A helical minibinder and its variants against a Glycomyces dehydratase

The starting design was an 86-residue minibinder that laid its first and third helices against a largely helical face of the target, a putative pterin-4-alpha-carbinolamine dehydratase from Glycomyces.

Target sequence: MSDQPLTEAEIELALSELPGWSHVDDRLERTWSFGGHLQALAAATAIGLLNEQRNHHSDLAVNYDKLTVATTTHSAGHKVSAKDIDLATAVSLLLD

Starting design: MNVDEARNKVLDLVQDVANPPKDPKKFRKAIKEHEKREKELKKVLKELKKEAKRKGDKKLESQVEELQALLEVAENAVKVRKKRLA

Backbone model:
Amino acid sequence: MSDQPLTEAEIELALSELPGWSHVDDRLERTWSFGGHLQALAAATAIGLLNEQRNHHSDLAVNYDKLTVATTTHSAGHKVSAKDIDLATAVSLLLD
Amino acid sequence: MNVDEARNKVLDLVQDVANPPKDPKKFRKAIKEHEKREKELKKVLKELKKEAKRKGDKKLESQVEELQALLEVAENAVKVRKKRLA
């Protein structure tokens, strides 16, 4: 899977199929709400398991009942690559 | 099954649910398998929670509640995937 940065047009096309995700500060990010803090932590744990198998890690922030997932590719100069689109897709398939 | 064994099985299931097969036929088969495993683990965790409450074992009760929340992630994903295939 390519580490090359995607063009803005490529990112916009990918985001059209990824509801809830946005491109902010050279990262793809999305926030989910859960029933409580334990549920948000459980979702974060599941994302950790997903990330380990993909060997591509995201930033996870838990704020009480909310989980924010953010991803970028450091080897692409901290830009969004196909790896980030793939991760965002897998996260949505798990959490939606 | 003890709580450590249940933890391993919940983690395995969540990982498999998080990384399903890409082939459409295998994906549909996986949904059925994941659902069966989820329902079996749900029953196991209910029994462990009853045991923890009976013994007044607050540590075990907390461990089971954490696993129940994690299993719910898999449960919800399977429900959504079944709905989308229907």
């Amino acid at each position: 899977m390519s580490d090359q940065p995607l063009t803005e047009a490529e990112i916009e096309l990918a985001l059209s199929e990824l509801p809830g995700w946005s491109h902010v500060d050279d990262r793809l990010e999305r926030t989910w709400s859960f029933g409580g803090h334990l549920q948000a932590l459980a979702a974060a744990t599941a994302i950790g398991l997903l990330n380990e198998q993909r060997n591509h890690h995201s930033d996870l922030a838990v704020n009480y009942d909310k989980l924010t997932v953010a991803t970028t590719t450091h080897s692409a100069g901290h830009k969004v690559s196909a790896k980030d689109i793939d991760l965002a897709t897998a996260v949505s398939l798990l959490l939606d | 099954m003890n709580v450590d064994e249940a933890r391993n099985k919940v983690l395995d299931l969540v990982q498999d649910v998080a990384n399903p097969p890409k082939d459409p036929k295998k994906f549909r088969k996986a949904i059925k398998e994941h659902e069966k495993r989820e329902k079996e683990l749900k029953k196991v965790l209910k029994e462990l929670k009853k045991e923890a409450k009976r013994k007044g074992d607050k540590k075990l009760e907390s461990q089971v509640e954490e696993l129940q929340a994690l299993l719910e992630v898999a449960e919800n994903a399977v429900k959504v995937r079944k709905k989308r295939l229907a």

On binder helix 1, Val14 rested against target Ala46 and Leu49, and Ala18 against target Leu50 and Leu94. Binder Gln15 and the loop residue Asn19 hydrogen-bonded to target Gln53, while Pro20 met target Leu93. Along helix 3, Ala69 contacted target Leu38, Leu70 covered target Thr45 and Ala46, and Val73 lay against target Ala42 and Leu94. Farther along, Val80 reached target Asp96, and Arg81 hydrogen-bonded to the backbone of target Leu93. All structures were computer models, and all effects on binding were predicted from them, not measured.

Predicted binding after p.Ala77Phe was far worse than that of the starting design. Binder Ala77, on helix 3, had only grazed target Leu94, and the variant could not be placed reliably on the target. The space that held a methyl group probably could not admit an aromatic ring.

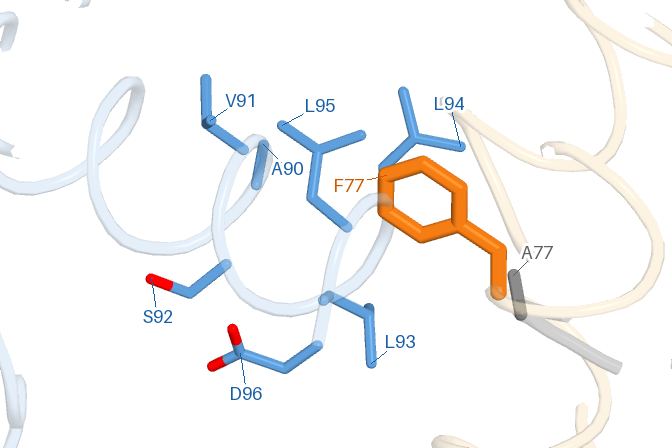
The p.Ala77Phe variant laid onto the earlier pose near target Leu93, Leu94 and Leu95, with the old side chain gray, the new one orange and target residues blue. These views use one predicted model apiece and draw its polar contacts as dashes; the description keeps to bonds found in a majority of the models.

The substitution p.Ile31Val was expected to strengthen the complex, and this variant became the current lead. Position 31, on binder helix 2, made no lasting contact with the target as either isoleucine or the smaller valine, so the contacts did not explain the gain.

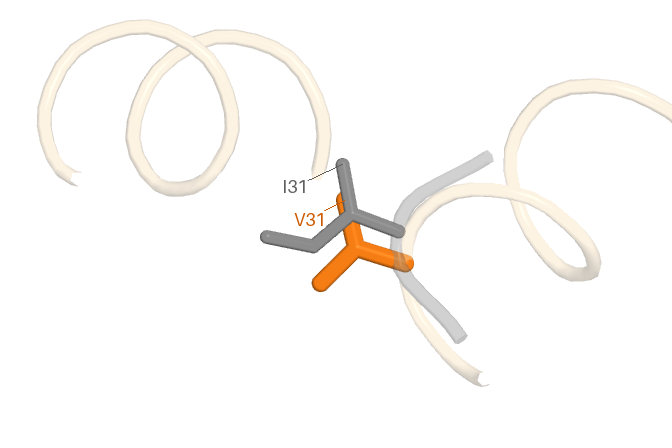
The p.Ile31Val site, with no target residue close enough to be drawn.

Against the target, the p.Ala69Thr variant was predicted to perform far worse than the current lead. Binder Ala69 had nestled against target Leu38, whereas threonine gave no dependable binding arrangement. Its branched, hydroxyl-bearing side chain may have been too broad and too polar for this nonpolar contact.

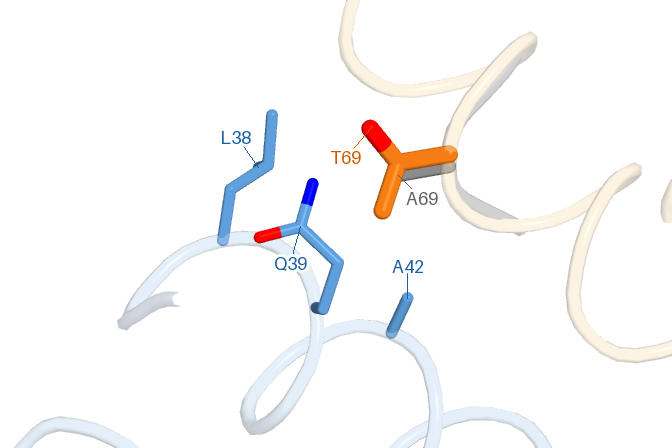
The p.Ala69Thr variant laid onto the earlier pose beside target Leu38, Gln39 and Ala42.

Compared with the current lead, p.Arg81Gln was predicted to reduce affinity sharply. Binder Arg81 had both lain against target Leu93 and hydrogen-bonded to its backbone; with glutamine, the binder's placement became uncertain. Glutamine can also donate hydrogen bonds, but it probably lacked the necessary reach or charge.

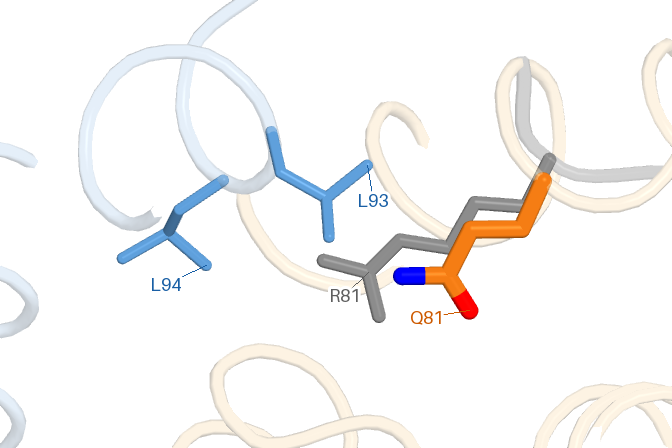
The p.Arg81Gln site with target Leu93 and Leu94.

In the models, p.Val80Arg probably made no difference to binding, and it was not carried forward. Binder Val80 had simply touched target Asp96, while arginine lay against Leu95 and Asp96 and hydrogen-bonded to the target backbone from Leu94 to Asp96. The cost of ordering and desolvating a long, charged side chain may have offset these added contacts.

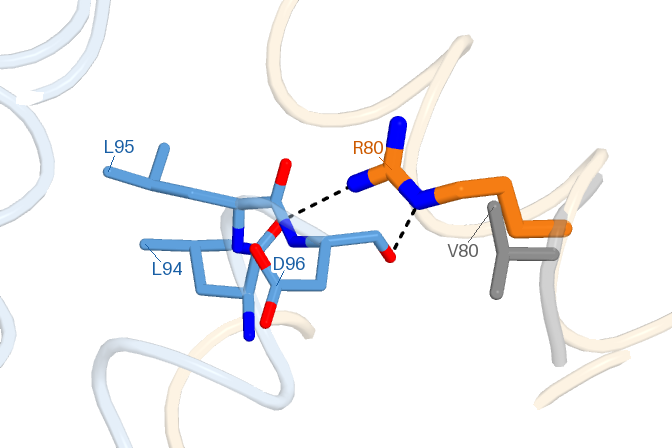
The p.Val80Arg site with target Leu94, Leu95 and Asp96.

The binder bearing p.Ala77Tyr fell far below the current lead in predicted binding. Alanine's glancing contact with target Leu94 gave way to a complex with no well-defined geometry. Tyrosine thus fared like phenylalanine, suggesting that their shared bulk was the obstacle.

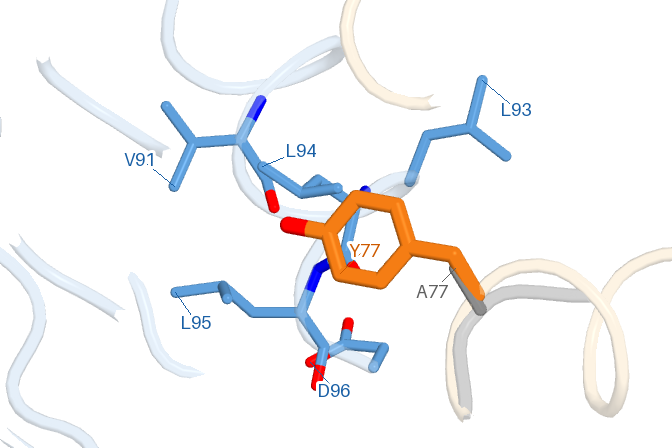
The p.Ala77Tyr variant laid onto the earlier pose near target Leu93, Leu94 and Leu95.

Computed binding after p.Val73Lys was much worse than that of the current lead. Binder Val73 had fitted against target Ala42 and Leu94, and no convincing complex emerged with lysine. A longer side chain ending in a charge was presumably hard to bury among these nonpolar neighbors.

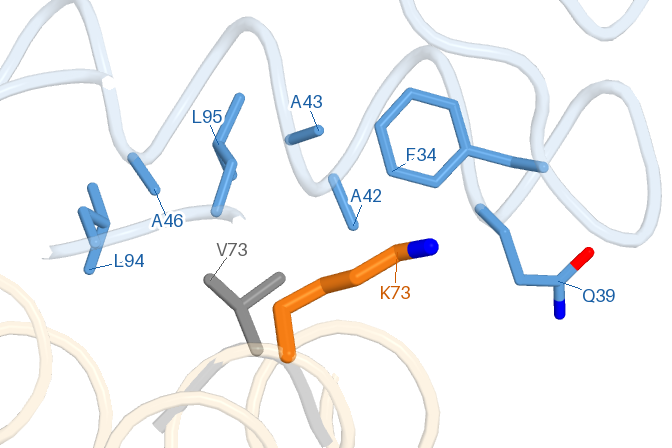
The p.Val73Lys variant laid onto the earlier pose near target Ala42, Ala46 and Leu94.

The substitution p.Val14Tyr was expected to weaken the complex greatly. Binder Val14 had offered a compact hydrophobic surface to target Ala46 and Leu49, and tyrosine left the binding orientation unresolved. Its large ring may have held helix 1 away from the target.

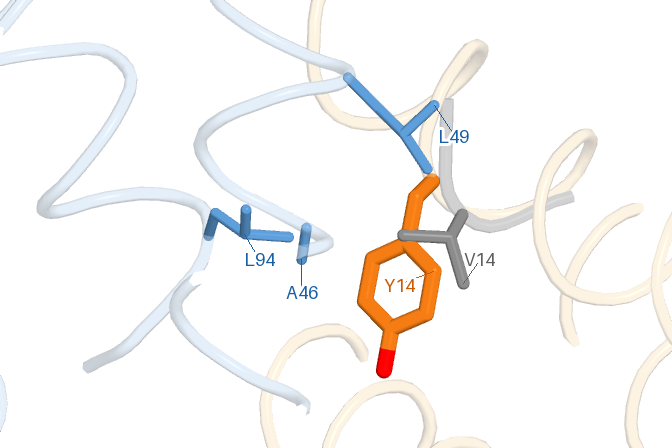
The p.Val14Tyr variant laid onto the earlier pose near target Ala46, Leu49 and Leu94.

The p.Gln15Arg variant performed better in the predictions than the current lead and replaced it, retaining Val31. In the preceding lead, binder Gln15 had only leaned on target Gln53. Arginine kept that contact, extended along target Leu49 and formed a salt bridge with target Glu52. Its long aliphatic stem and charged tip plausibly suited this boundary between nonpolar and polar surface.

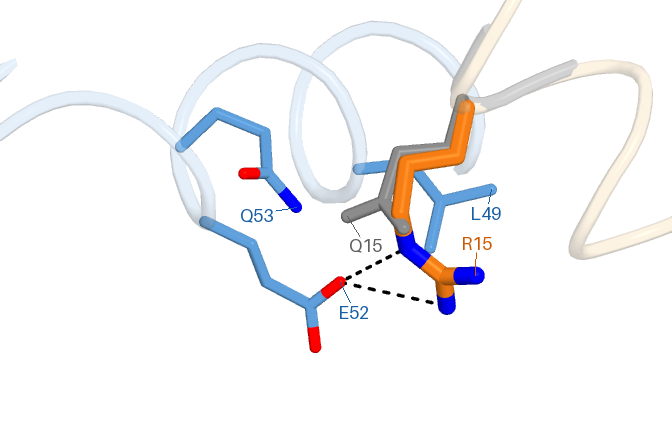
The p.Gln15Arg site with target Leu49, Glu52 and Gln53.

Relative to the current lead, p.Val73Phe was predicted to reduce affinity severely. Binder Val73 now contacted target Ala46 as well as Ala42 and Leu94, but the phenylalanine variant found no reliable seat. Hydrophobicity alone was apparently insufficient if the side chain was too large.

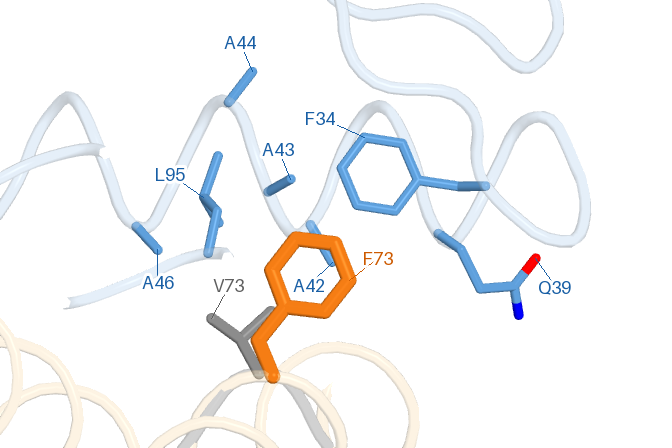
The p.Val73Phe variant laid onto the earlier pose near target Phe34, Ala42 and Ala46.

Judging by the models, p.Glu66Leu probably impaired binding to a large degree. Both glutamate and leucine at this helix 3 position merely brushed target Leu38. The more hydrophobic side chain gained no real packing, and the contacts left the loss unexplained.

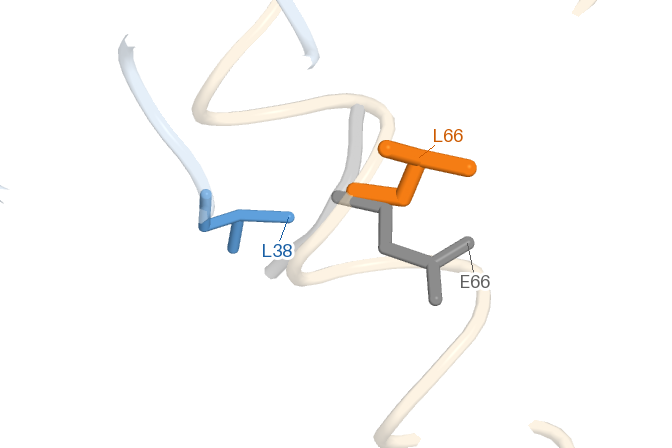
The p.Glu66Leu site with target Leu38.

The binder bearing p.Leu11Glu was predicted to outperform the current lead and took its place, keeping Val31 and Arg15. On helix 1, glutamate lay against target Leu49 as leucine had, while binder Asn19 ceased to press against target Gln53. These contacts did not account for the gain, although glutamate may have preserved packing through its methylene groups while presenting a more favorable tip to water.

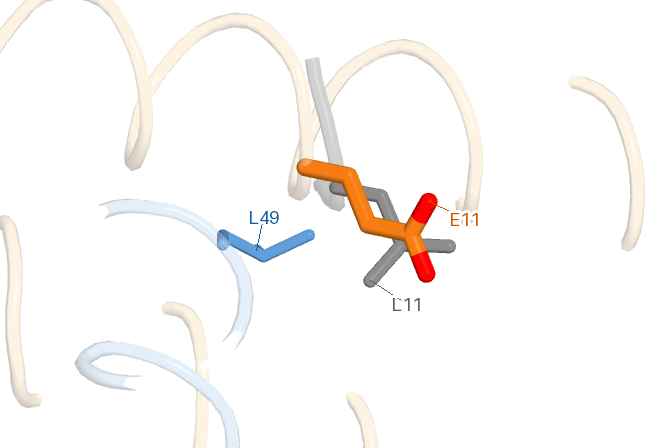
The p.Leu11Glu site with target Leu49.

Modelled binding after p.Arg15Asn was far worse than that of the current lead. In that lead, binder Arg15 contacted target Leu49 and Gln53 and made a backbone hydrogen bond with the latter, though the Glu52 salt bridge was no longer evident. Asparagine still touched and hydrogen-bonded to Gln53, and binder Val14 gained contact with target Leu94, but position 15 lost Leu49. Side-chain length therefore seemed important here.

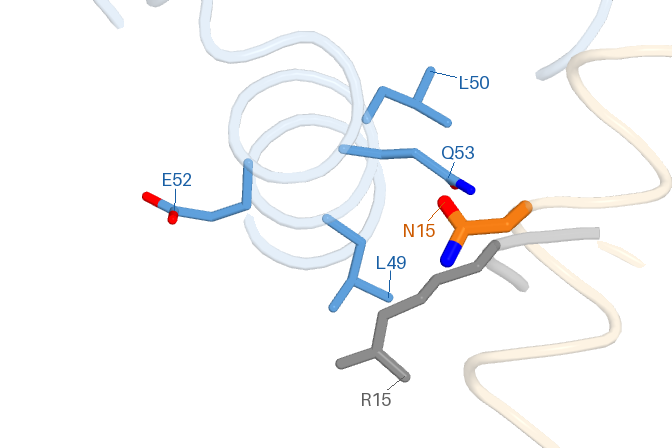
The p.Arg15Asn site with target Leu49, Glu52 and Gln53.

The substitution p.Ala18Val was expected to weaken the complex markedly. Valine met target Leu50 and Leu94 just as alanine had, but binder Pro20, Val73 and Val80 lost their respective contacts with target Leu93, Ala46 and Asp96. The added bulk probably acted as a wedge, preserving local packing while loosening the interface elsewhere.

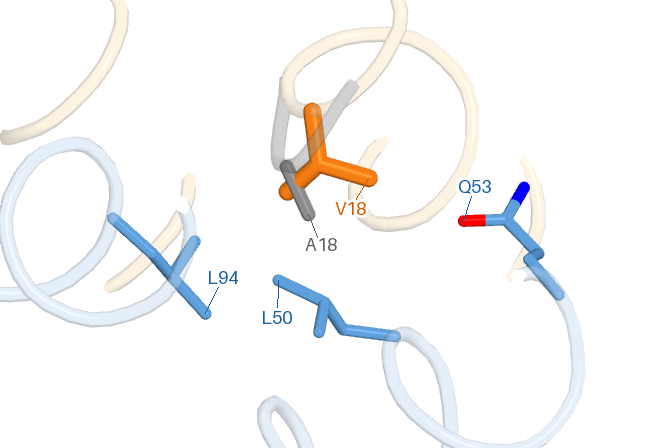
The p.Ala18Val site with target Leu50, Gln53 and Leu94.

Against the target, the p.Ala69Ser variant was computed to perform worse than the current lead. Serine gave up target Leu38 and only skimmed Ala42; binder Arg15 also lost target Leu49, although Val14 gained target Leu94. Together with the larger penalty for threonine, this suggested that a hydroxyl was unfavorable here and that extra bulk compounded the cost.

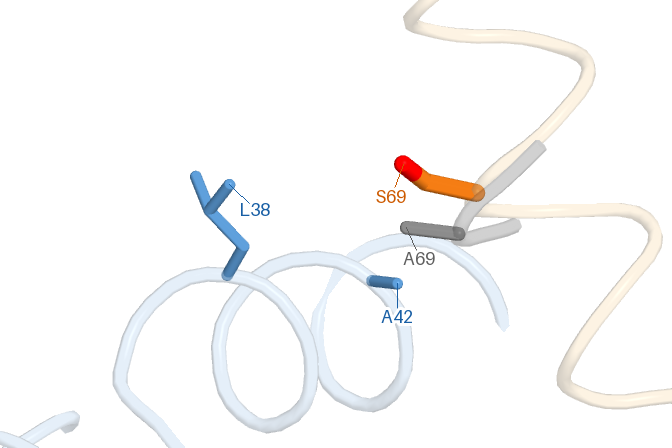
The p.Ala69Ser site with target Leu38 and Ala42.

Compared with the current lead, p.Val73Met was predicted to reduce affinity greatly. Methionine retained target Ala42 but exchanged Ala46 and Leu94 for Phe34 and Ala43. Target Leu94 also lost binder Ala18 while gaining Val14, and binder Arg15 parted from target Leu49. Even a flexible hydrophobic chain seemed too long for the space that valine filled.

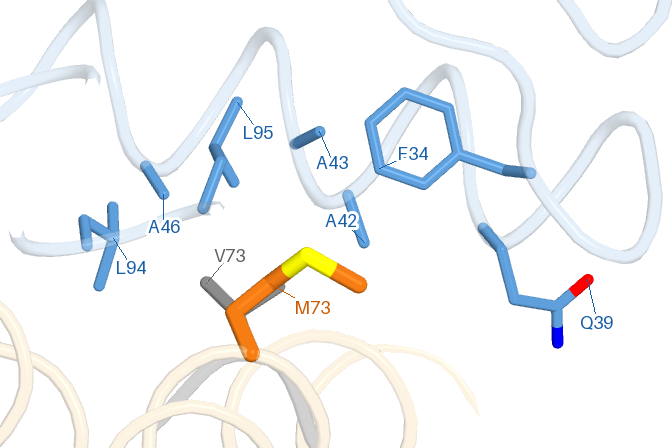
The p.Val73Met site with target Phe34, Ala42, Ala43 and Leu94.

According to the predictions, p.Arg81Asp probably impaired binding severely. Aspartate lost arginine's hold on target Leu93 and found no persistent partner. The binder shifted, separating its Val73 from target Ala46 and its Val80 from target Asp96. A short carboxylate cannot donate a hydrogen bond to a backbone carbonyl, which likely contributed to the loss.

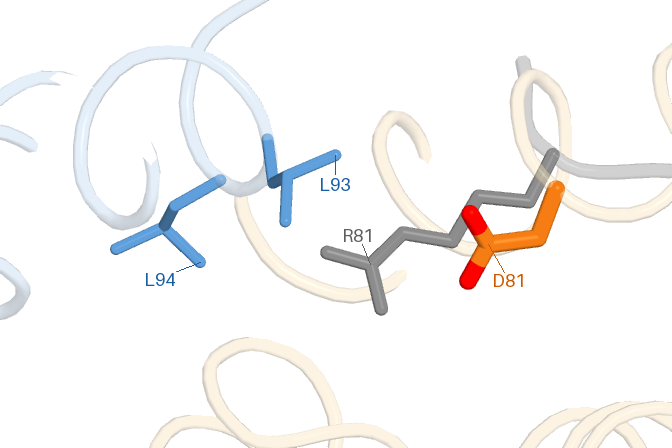
The p.Arg81Asp site with target Leu93 and Leu94.

The binder bearing p.Leu70Gln underperformed the current lead by a wide predicted margin. Leucine had covered target Thr45 and Ala46, whereas glutamine met Ala42 instead. Binder Asn19 regained target Gln53, but Arg15 lost target Leu49 and Val73 lost target Ala46. A polar amide was probably a poor replacement for leucine's hydrocarbon tip.

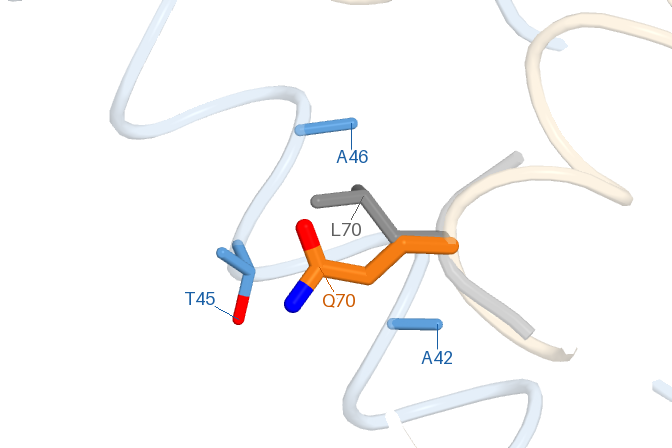
The p.Leu70Gln site with target Ala42, Thr45 and Ala46.

Predicted binding after p.Leu70Ile was far worse than that of the current lead. Isoleucine kept target Thr45 but traded Ala46 for Ala42. Because these isomers differ only in branching, shape appeared to matter as well as hydrophobicity; neither replacement at position 70 preserved the contact with target Ala46.

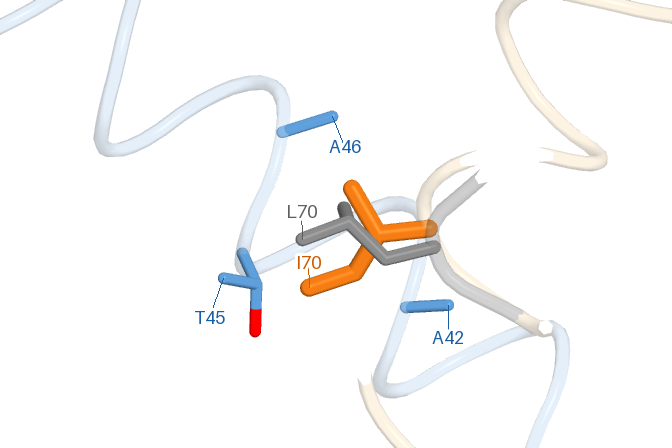
The p.Leu70Ile site with target Ala42, Thr45 and Ala46.

The best design overall carried p.Leu11Glu + p.Gln15Arg + p.Ile31Val. It was predicted to bind far better than the starting design, and its interface was modelled with confidence.

Final design: MNVDEARNKVEDLVRDVANPPKDPKKFRKAVKEHEKREKELKKVLKELKKEAKRKGDKKLESQVEELQALLEVAENAVKVRKKRLA

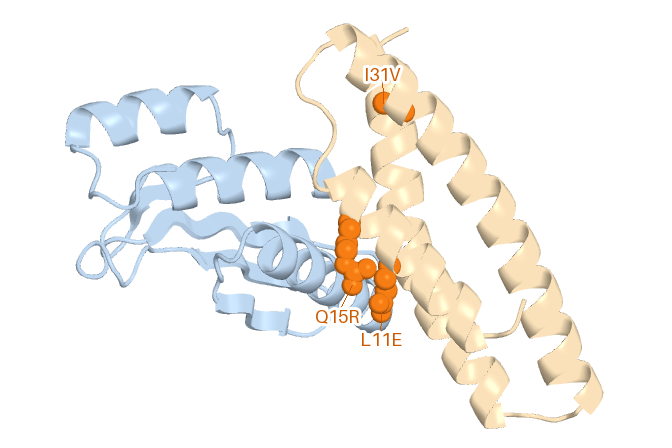
The whole final complex, with the target pale blue, the binder pale orange and the side chains that differ from the start as orange spheres.

For this target, the predictions favored closely fitted nonpolar side chains at the center of the interface: binder Val14 against target Ala46 and Leu49, Ala18 against target Leu50 and Leu94, Ala69 against target Leu38, Leu70 over target Thr45 and Ala46, and Val73 among target Ala42, Ala46 and Leu94. At the margins they favored the reach of arginine, with binder Arg15 spanning target Leu49 and Gln53 and binder Arg81 hydrogen-bonding to the backbone of target Leu93. Binder Glu11 and Val31 were preferred for less clear reasons, and position 80 accepted valine or arginine.

The changes to avoid in the binder, by the same predictions, were aromatic rings at positions 14, 73 and 77, added bulk at 18 and 73, polar groups at 69, 70 and 73, shorter side chains at 15 and 81, and leucine at 66. At position 70, even moving a branch point was disfavored, so this target appeared to require a match in shape as well as in chemistry.